Mutants of a minibinder against PqqD

The target is the bacterial pyrroloquinoline quinone biosynthesis peptide chaperone PqqD.

Target sequence: MTTPHATPQAIPRLRRGVRCAYDRTRDTDVVLFPEGVLLLNPTASAVLDACDGATSIAAITHTLATEFHGVQATDILDLLTRLAARRVVDLD

Starting binder sequence: SALRRERYREGNELFSFEVVESPDEVARILRRLFEREAKRPDPDIDFLFILVDFMVSVKERAGLDTDELRGLYEFTRRLRRRKKARKAQ

Predicted complex (target, then binder):
């Protein structure tokens, strides 16, 4: 039983067909993908904003650690692993 | 409402997301996004088509009626045609 999981060297990008937007009624960021909608808190949204296909997870972690208190690499790795399992991000 | 919540916390509550699985709620969220974009001074036509396509897909998978979405699709097509006509002048 194998699922993709994030490593610090991986360079994440949004999968094809994924779009980000803002839902004013819920005051939250939303991700549109073929299977549905995700509602993200602000820190998860910042991680996804950094998934540009050119920046490693290690580099994303460094950037977010300067912006948010309590950022740990394992949290970002877990988040991206879960999003990859839902076909929202590509970890290749 | 029929929200399904998946909260993923590893270490602390810093990162989380919630999955919206109810087809009706997904369609309502997409409809609000469509209406807001359509009212902007220069709407992103491609984004409007994407929103209508997502609404249709969600409702069709759930066996729900999509007839009301036909009007949104035709509205978007007319908006695109007006933009083309103005550029051709």
């Amino acid at each position: 039983m194998t699922t993709p999981h994030a490593t610090p060297q991986a360079i994440p990008r949004l999968r094809r067909g994924v779009r980000c937007a803002y839902d004013r009624t819920r005051d939250t960021d939303v991700v549109l993908f073929p299977e549905g909608v995700l509602l993200l808190n602000p820190t998860a949204s910042a991680v996804l904003d950094a998934c540009d296909g050119a920046t490693s997870i290690a580099a994303i972690t460094h950037t977010l650690a300067t912006e948010f208190h309590g950022v740990q690499a394992t949290d970002i790795l877990d988040l991206l692993t879960r999003l990859a399992a839902r076909r929202v991000v590509d970890l290749d | 409402s029929a929200l399904r919540r998946e909260r993923y916390r590893e270490g602390n509550e810093l990162f989380s997301f919630e999955v919206v699985e109810s087809p009706d709620e997904v369609a309502r969220i997409l409809r609000r996004l469509f209406e807001r974009e359509a009212k902007r001074p220069d709407p992103d036509i491609d984004f409007l088509f994407i929103l209508v396509d997502f609404m249709v897909s969600v409702k069709e998978r759930a066996g729900l009626d999509t007839d009301e979405l036909r009007g949104l699709y035709e509205f978007t097509r007319r908006l695109r045609r007006r933009k083309k006509a103005r550029k051709a002048q």

All structures and binding effects described here are computed predictions, and none has been measured.

1. Q: Binder Arg36, in helix 2, hydrogen-bonds to the backbone of target Tyr22. What does R36N do? A: It is predicted to boost binding, and the mutant becomes the running best. Asn36 makes a backbone hydrogen bond with target Arg24 and also bonds to target Thr25, so a short, neutral side chain may fit better here.

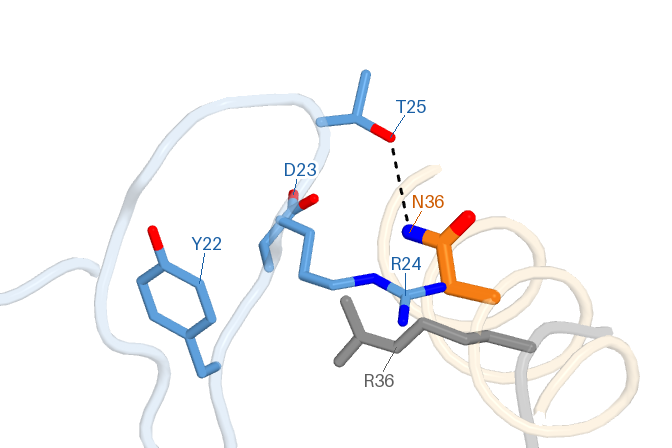
R36N near target Tyr22, Asp23, Arg24 and Thr25, with the old side chain gray, the new one orange and the target's residues blue. In every panel, a dashed line is a polar contact in that particular model; the text counts only contacts that most of the models share.

2. Q: Phe17, on the binder's strand, nestles among target Leu38, Leu40, Leu79, Arg82, Leu83 and Arg86, while binder Leu33, in helix 2, touches target Asp23. How does F17Q/L33M fare? A: It is predicted to bind more weakly. Met33 adds contact with target Val30, but Gln17 only grazes the leucine-rich pocket. Losing the ring probably costs most, though neither mutation is tested alone.

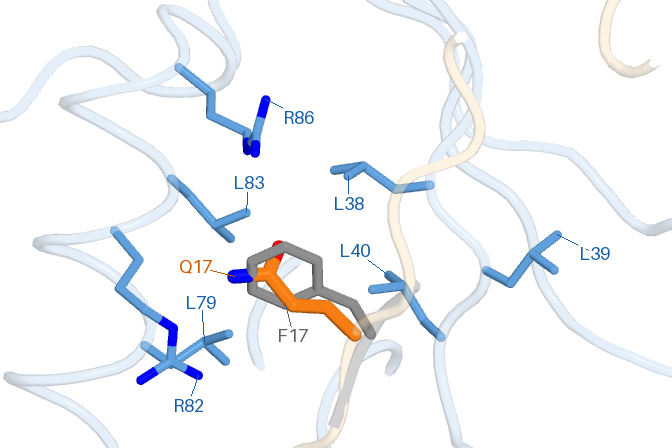
F17Q with target Leu38, Leu40, Leu79, Arg82, Leu83 and Arg86.

3. Q: Binder Tyr8, in helix 1, has no lasting target contact, and binder Ile50, in helix 3, just brushes target Arg19. What follows from Y8L/I50S? A: The score is essentially unchanged. Leu8 stays free and Ser50 still skims that arginine, suggesting that neither position contributes much.

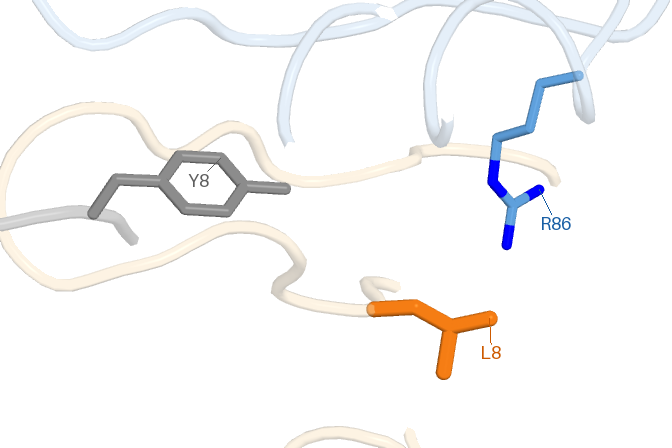
Y8L near target Arg86, with the old binder overlaid on the new pose.

4. Q: Binder Leu51, in helix 3, grazes target Leu32. What if it and the unengaged binder Tyr8 both grow, in Y8W/L51F? A: Predicted binding holds level. Phe51 rests against target Ala21 and Leu32, and Trp8 brushes target Arg86. Binder Phe47 loses target Ala21, however, so one contact may simply replace another.

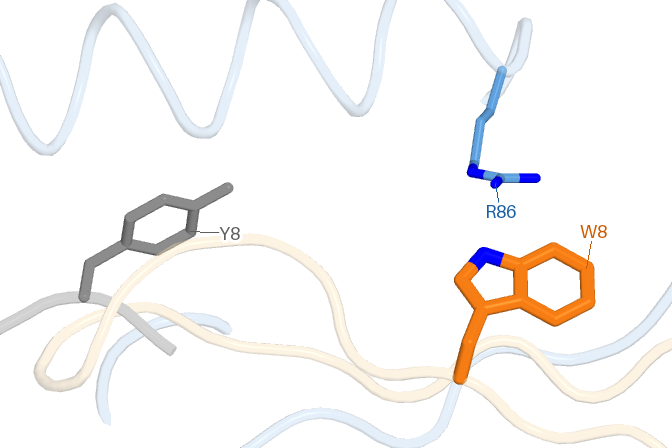
Y8W near target Arg86, with the old binder overlaid on the new pose.

5. Q: Glu18, on the binder's strand, pairs backbone to backbone with target Leu39. Does the charge reversal E18R matter? A: Hardly, by the score. Arg18 keeps the hydrogen bond, as expected for a contact that uses no side-chain atoms.

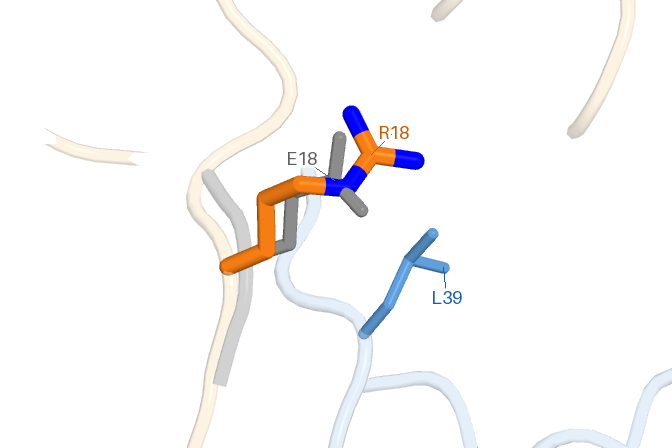
E18R beside target Leu39.

6. Q: In the running best, binder Glu10 in helix 1 has no steady partner, while binder Phe17 fills the target's leucine-rich pocket. What does E10Q/F17H do? A: It is predicted to destabilize the complex greatly. Gln10 remains unengaged, and His17 retains packing only against target Arg82 and Leu83. The smaller, more polar ring is the likely cause, consistent with the Gln17 mutant.

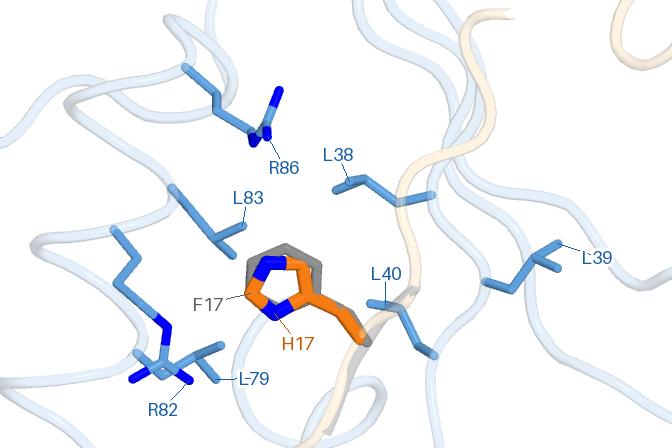
F17H with target Leu38, Leu40, Leu79, Arg82, Leu83 and Arg86.

7. Q: Leu14, in a binder loop, makes backbone hydrogen bonds to target Asn41 and Thr43 and leans on target Val71. How does L14Y compare? A: It is about equal by the score. Tyr14 loses the valine contact but keeps the hydrogen bonds, which seem to matter more.

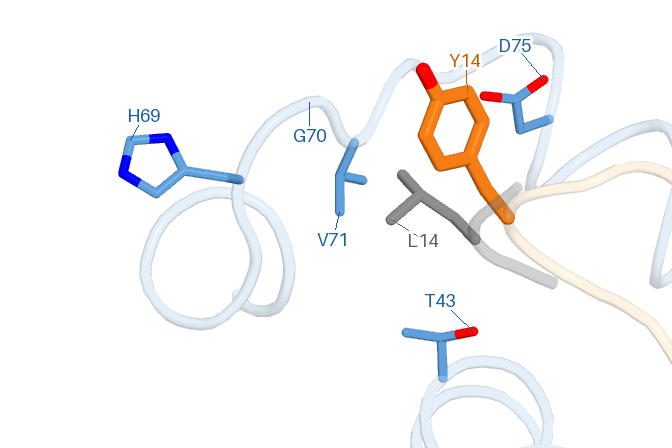
L14Y with target Thr43, His69, Gly70, Val71 and Asp75.

8. Q: Binder Glu18 holds target Leu39 through the backbone. What comes of E18L? A: Predicted binding is much the same. Leu18 keeps the bond and adds packing against that residue, apparently too little to count.

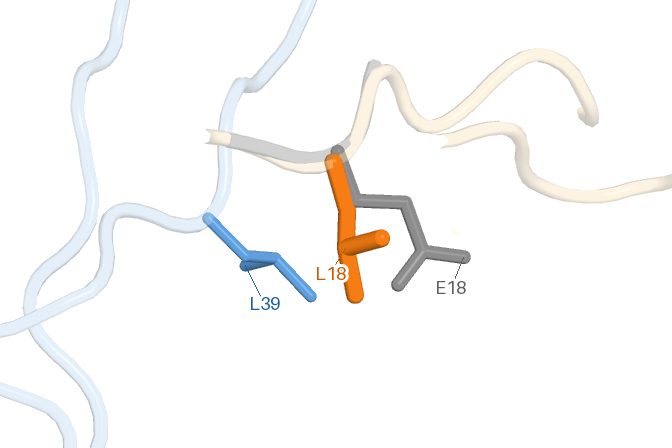
E18L beside target Leu39.

9. Q: Binder Arg9, in helix 1, makes no persistent target contact. What does R9K do? A: It leaves predicted stability about where it was. Lys9 preserves the charge and likewise finds no partner.

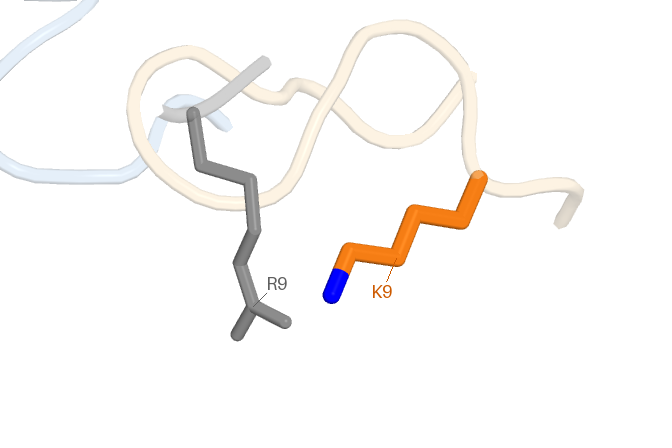
R9K, with the old binder overlaid on the new pose and no target residue near enough to draw.

10. Q: Binder Glu6, in helix 1, has no regular target contact, and binder Leu33 lies against target Asp23. How does E6Q/L33W fare? A: It is predicted to bind far more weakly. Gln6 stays free, while Trp33 touches target Ala21, Asp23, Val30 and Leu32 and hydrogen-bonds to the aspartate. These gains do not explain the result. Binder Ile29 loses target Val37, so the bulky ring may displace helix 2, but its effect is not isolated.

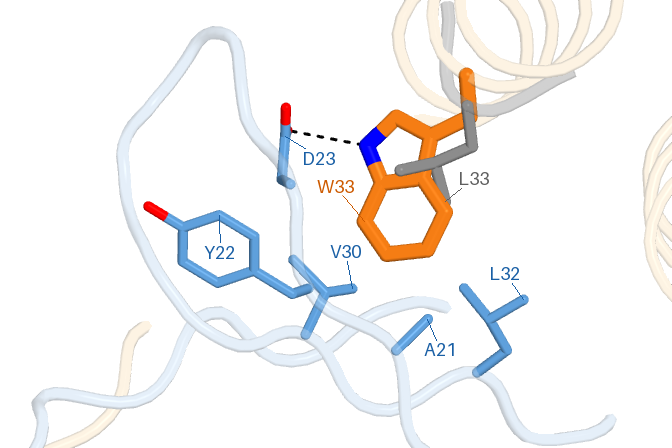
L33W with target Ala21, Tyr22, Asp23, Val30 and Leu32.

11. Q: Val20, just past the binder's strand, pairs with the backbone of target Val37 and packs against target Val37 and Leu39, whereas binder Tyr8 is unengaged. What does Y8D/V20M do? A: It is predicted to diminish binding. Asp8 finds no partner and Met20 keeps the valine's contacts, but binder Leu14 cedes its backbone bonds to binder Glu13 and Phe15. The loop appears to slip, and either mutation could be responsible.

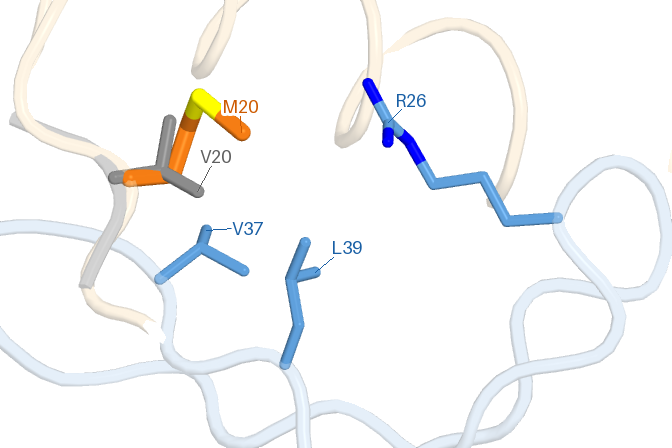
V20M with target Arg26, Val37 and Leu39.

12. Q: Binder Leu14 touches target Val71, and binder Phe47, in helix 3, touches target Ala21. What about L14K/F47H? A: The mutant roughly ties by the score. Lys14 keeps the loop's backbone bonds and adds a hydrogen bond to the backbone of target Gly70, while His47 still meets the alanine. Both sites seem to tolerate polar residues.

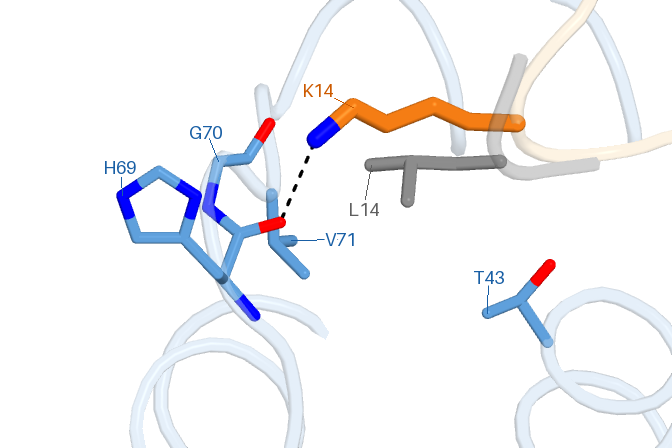
L14K with target Thr43, His69, Gly70 and Val71.

13. Q: Ser16, in the binder loop, bonds to target Asn41 through both backbone and side chain. What is the effect of S16E? A: Predicted binding scarcely moves. Glu16 loses the side-chain bond, but the remaining backbone bonds appear sufficient.

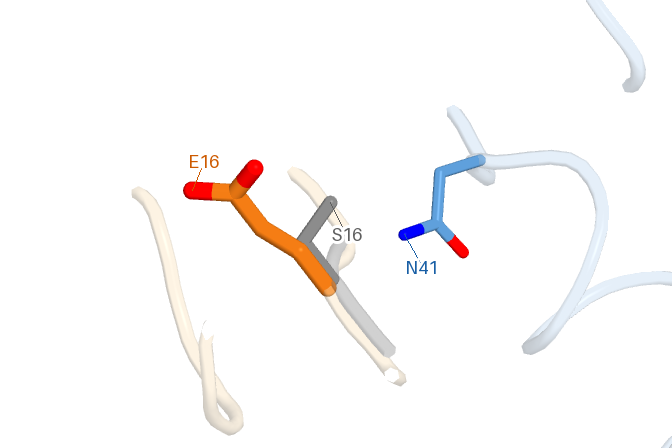
S16E beside target Asn41.

14. Q: L14E puts an acid where binder Leu14 meets target Val71. What happens? A: The change is neutral by the score. Glu14 gives up that contact but keeps the backbone bonds to target Asn41 and Thr43, again suggesting that the side chain is secondary.

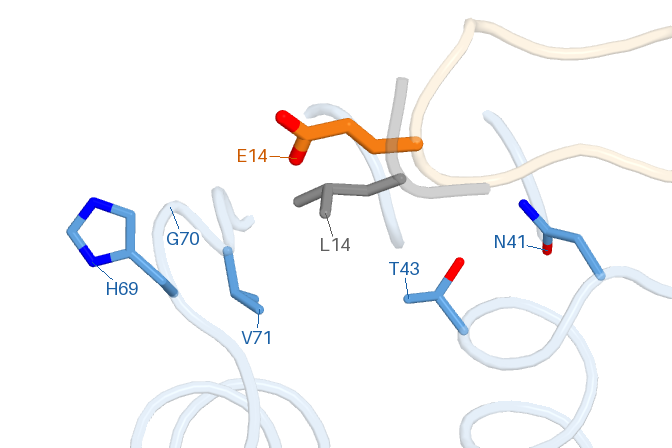
L14E with target Asn41, Thr43, His69, Gly70 and Val71.

15. Q: In binder helix 2, Ile29 rests on target Val37, and Asn36 bonds to target Arg24 and Thr25. How does I29L/N36E compare? A: It is predicted to bind about as tightly. Leu29 preserves the packing, and Glu36 still bonds to the threonine but sits near the like charge of target Asp23. New hydrogen bonds, including one from binder Arg32 to target Thr25, may offset the repulsion.

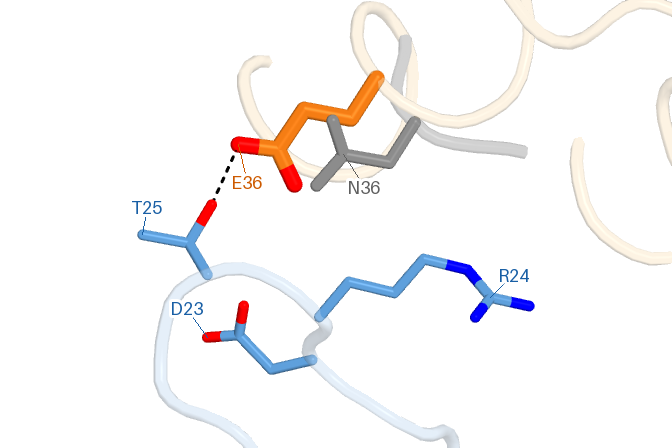
N36E with target Asp23, Arg24 and Thr25.

16. Q: Phe15, in the binder loop, sits among target Thr43, Val47, Asp75, Ile76 and Leu79, and binder Phe54, in helix 3, contacts target Leu32 and Phe33. What does F15M/F54R do? A: It is predicted to stabilize the complex, and both mutations join R36N in the running best. Met15 keeps the ring's contacts and adds target Ala44, while Arg54 hydrogen-bonds to the backbones of target Gly17 and Phe33. A flexible fit in the pocket, the new polar bonds or both could account for the gain.

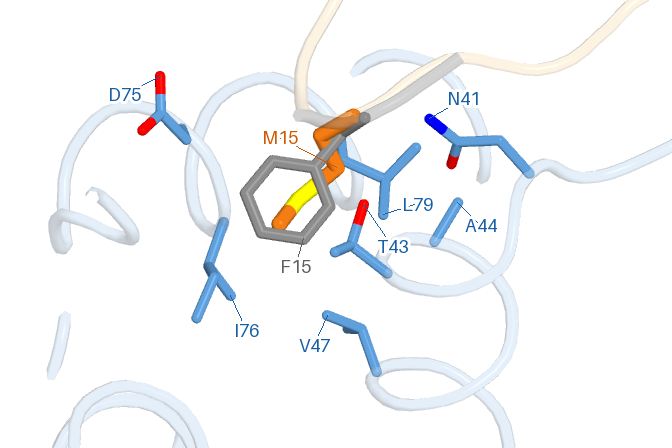
F15M with target Thr43, Ala44, Val47, Asp75, Ile76 and Leu79.

17. Q: Binder Glu10 now forms salt bridges with target Arg82 and Arg86, and binder Leu14 still contacts target Asn41, Thr43 and Val71. How does E10V/L14E fare? A: It is inferior by the score. Val10 touches target Val71 instead of the arginines, and Glu14 keeps only its backbone bond to target Asn41. Since L14E alone is neutral in the earlier background, the lost salt bridges are the likelier cause, even though binder Glu6 picks up target Arg82.

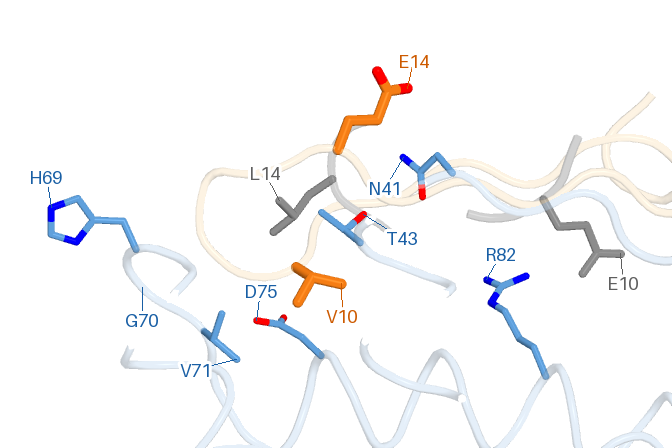
E10V/L14E with target Asn41, Thr43, Val71 and Arg82.

18. Q: Binder Leu33 now packs against target Ala21, Asp23 and Leu32, and Asp44, in a binder loop, forms a salt bridge with target Arg19. What does L33Q/D44E do? A: The mutant is predicted to bind more tightly and becomes the running best. Gln33 hydrogen-bonds to the backbone of target Tyr22 while still touching target Leu32, and Glu44 keeps the salt bridge. An amide plausibly suits this strand's available backbone, though the longer acid may also contribute.

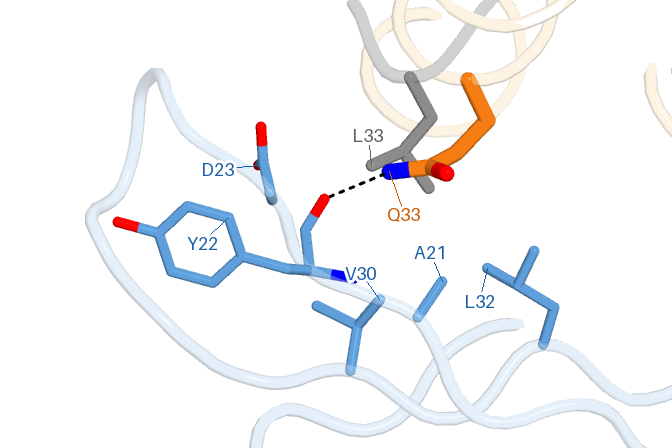
L33Q with target Ala21, Tyr22, Asp23, Val30 and Leu32.

The best design overall carries F15M/L33Q/R36N/D44E/F54R. It is far superior to the start by the score, and its interface is modelled with confidence.

Final binder sequence: SALRRERYREGNELMSFEVVESPDEVARILRRQFENEAKRPDPEIDFLFILVDRMVSVKERAGLDTDELRGLYEFTRRLRRRKKARKAQ

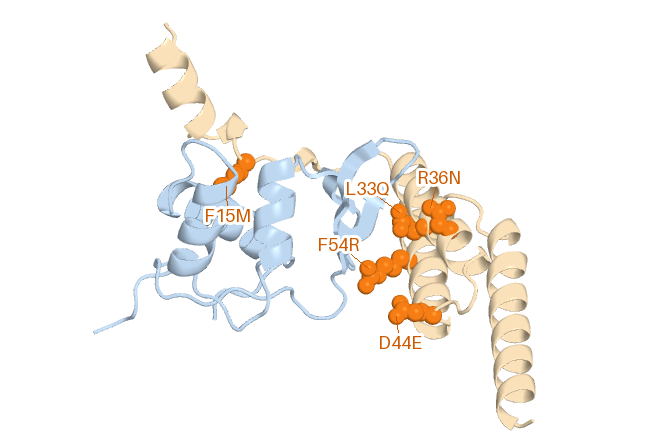
The final complex, with the target pale blue, the binder pale orange and the side chains that differ from the start as orange spheres.

The predictions favor a binder whose residues 14 to 20 make backbone hydrogen bonds along target Val37, Leu39, Asn41 and Thr43. Hydrophobic side chains anchor this segment: methionine or phenylalanine at 15 against the target's helices, phenylalanine at 17 in the leucine-rich pocket, and valine at 20. Binder positions 14, 16 and 18 tolerate other side chains.

Elsewhere, the predictions favor polar partners for the target's backbone and loops: binder Asn36, the only mutation to help when tested alone, and Gln33 and Arg54, each introduced as part of a pair. They also support keeping acids at binder position 44, facing target Arg19, and at 10, which can reach target Arg82. They argue against polar residues at 17 and tryptophan at 33, and more tentatively against valine at 10 and Y8D/V20M, although all these warnings rest on double mutants.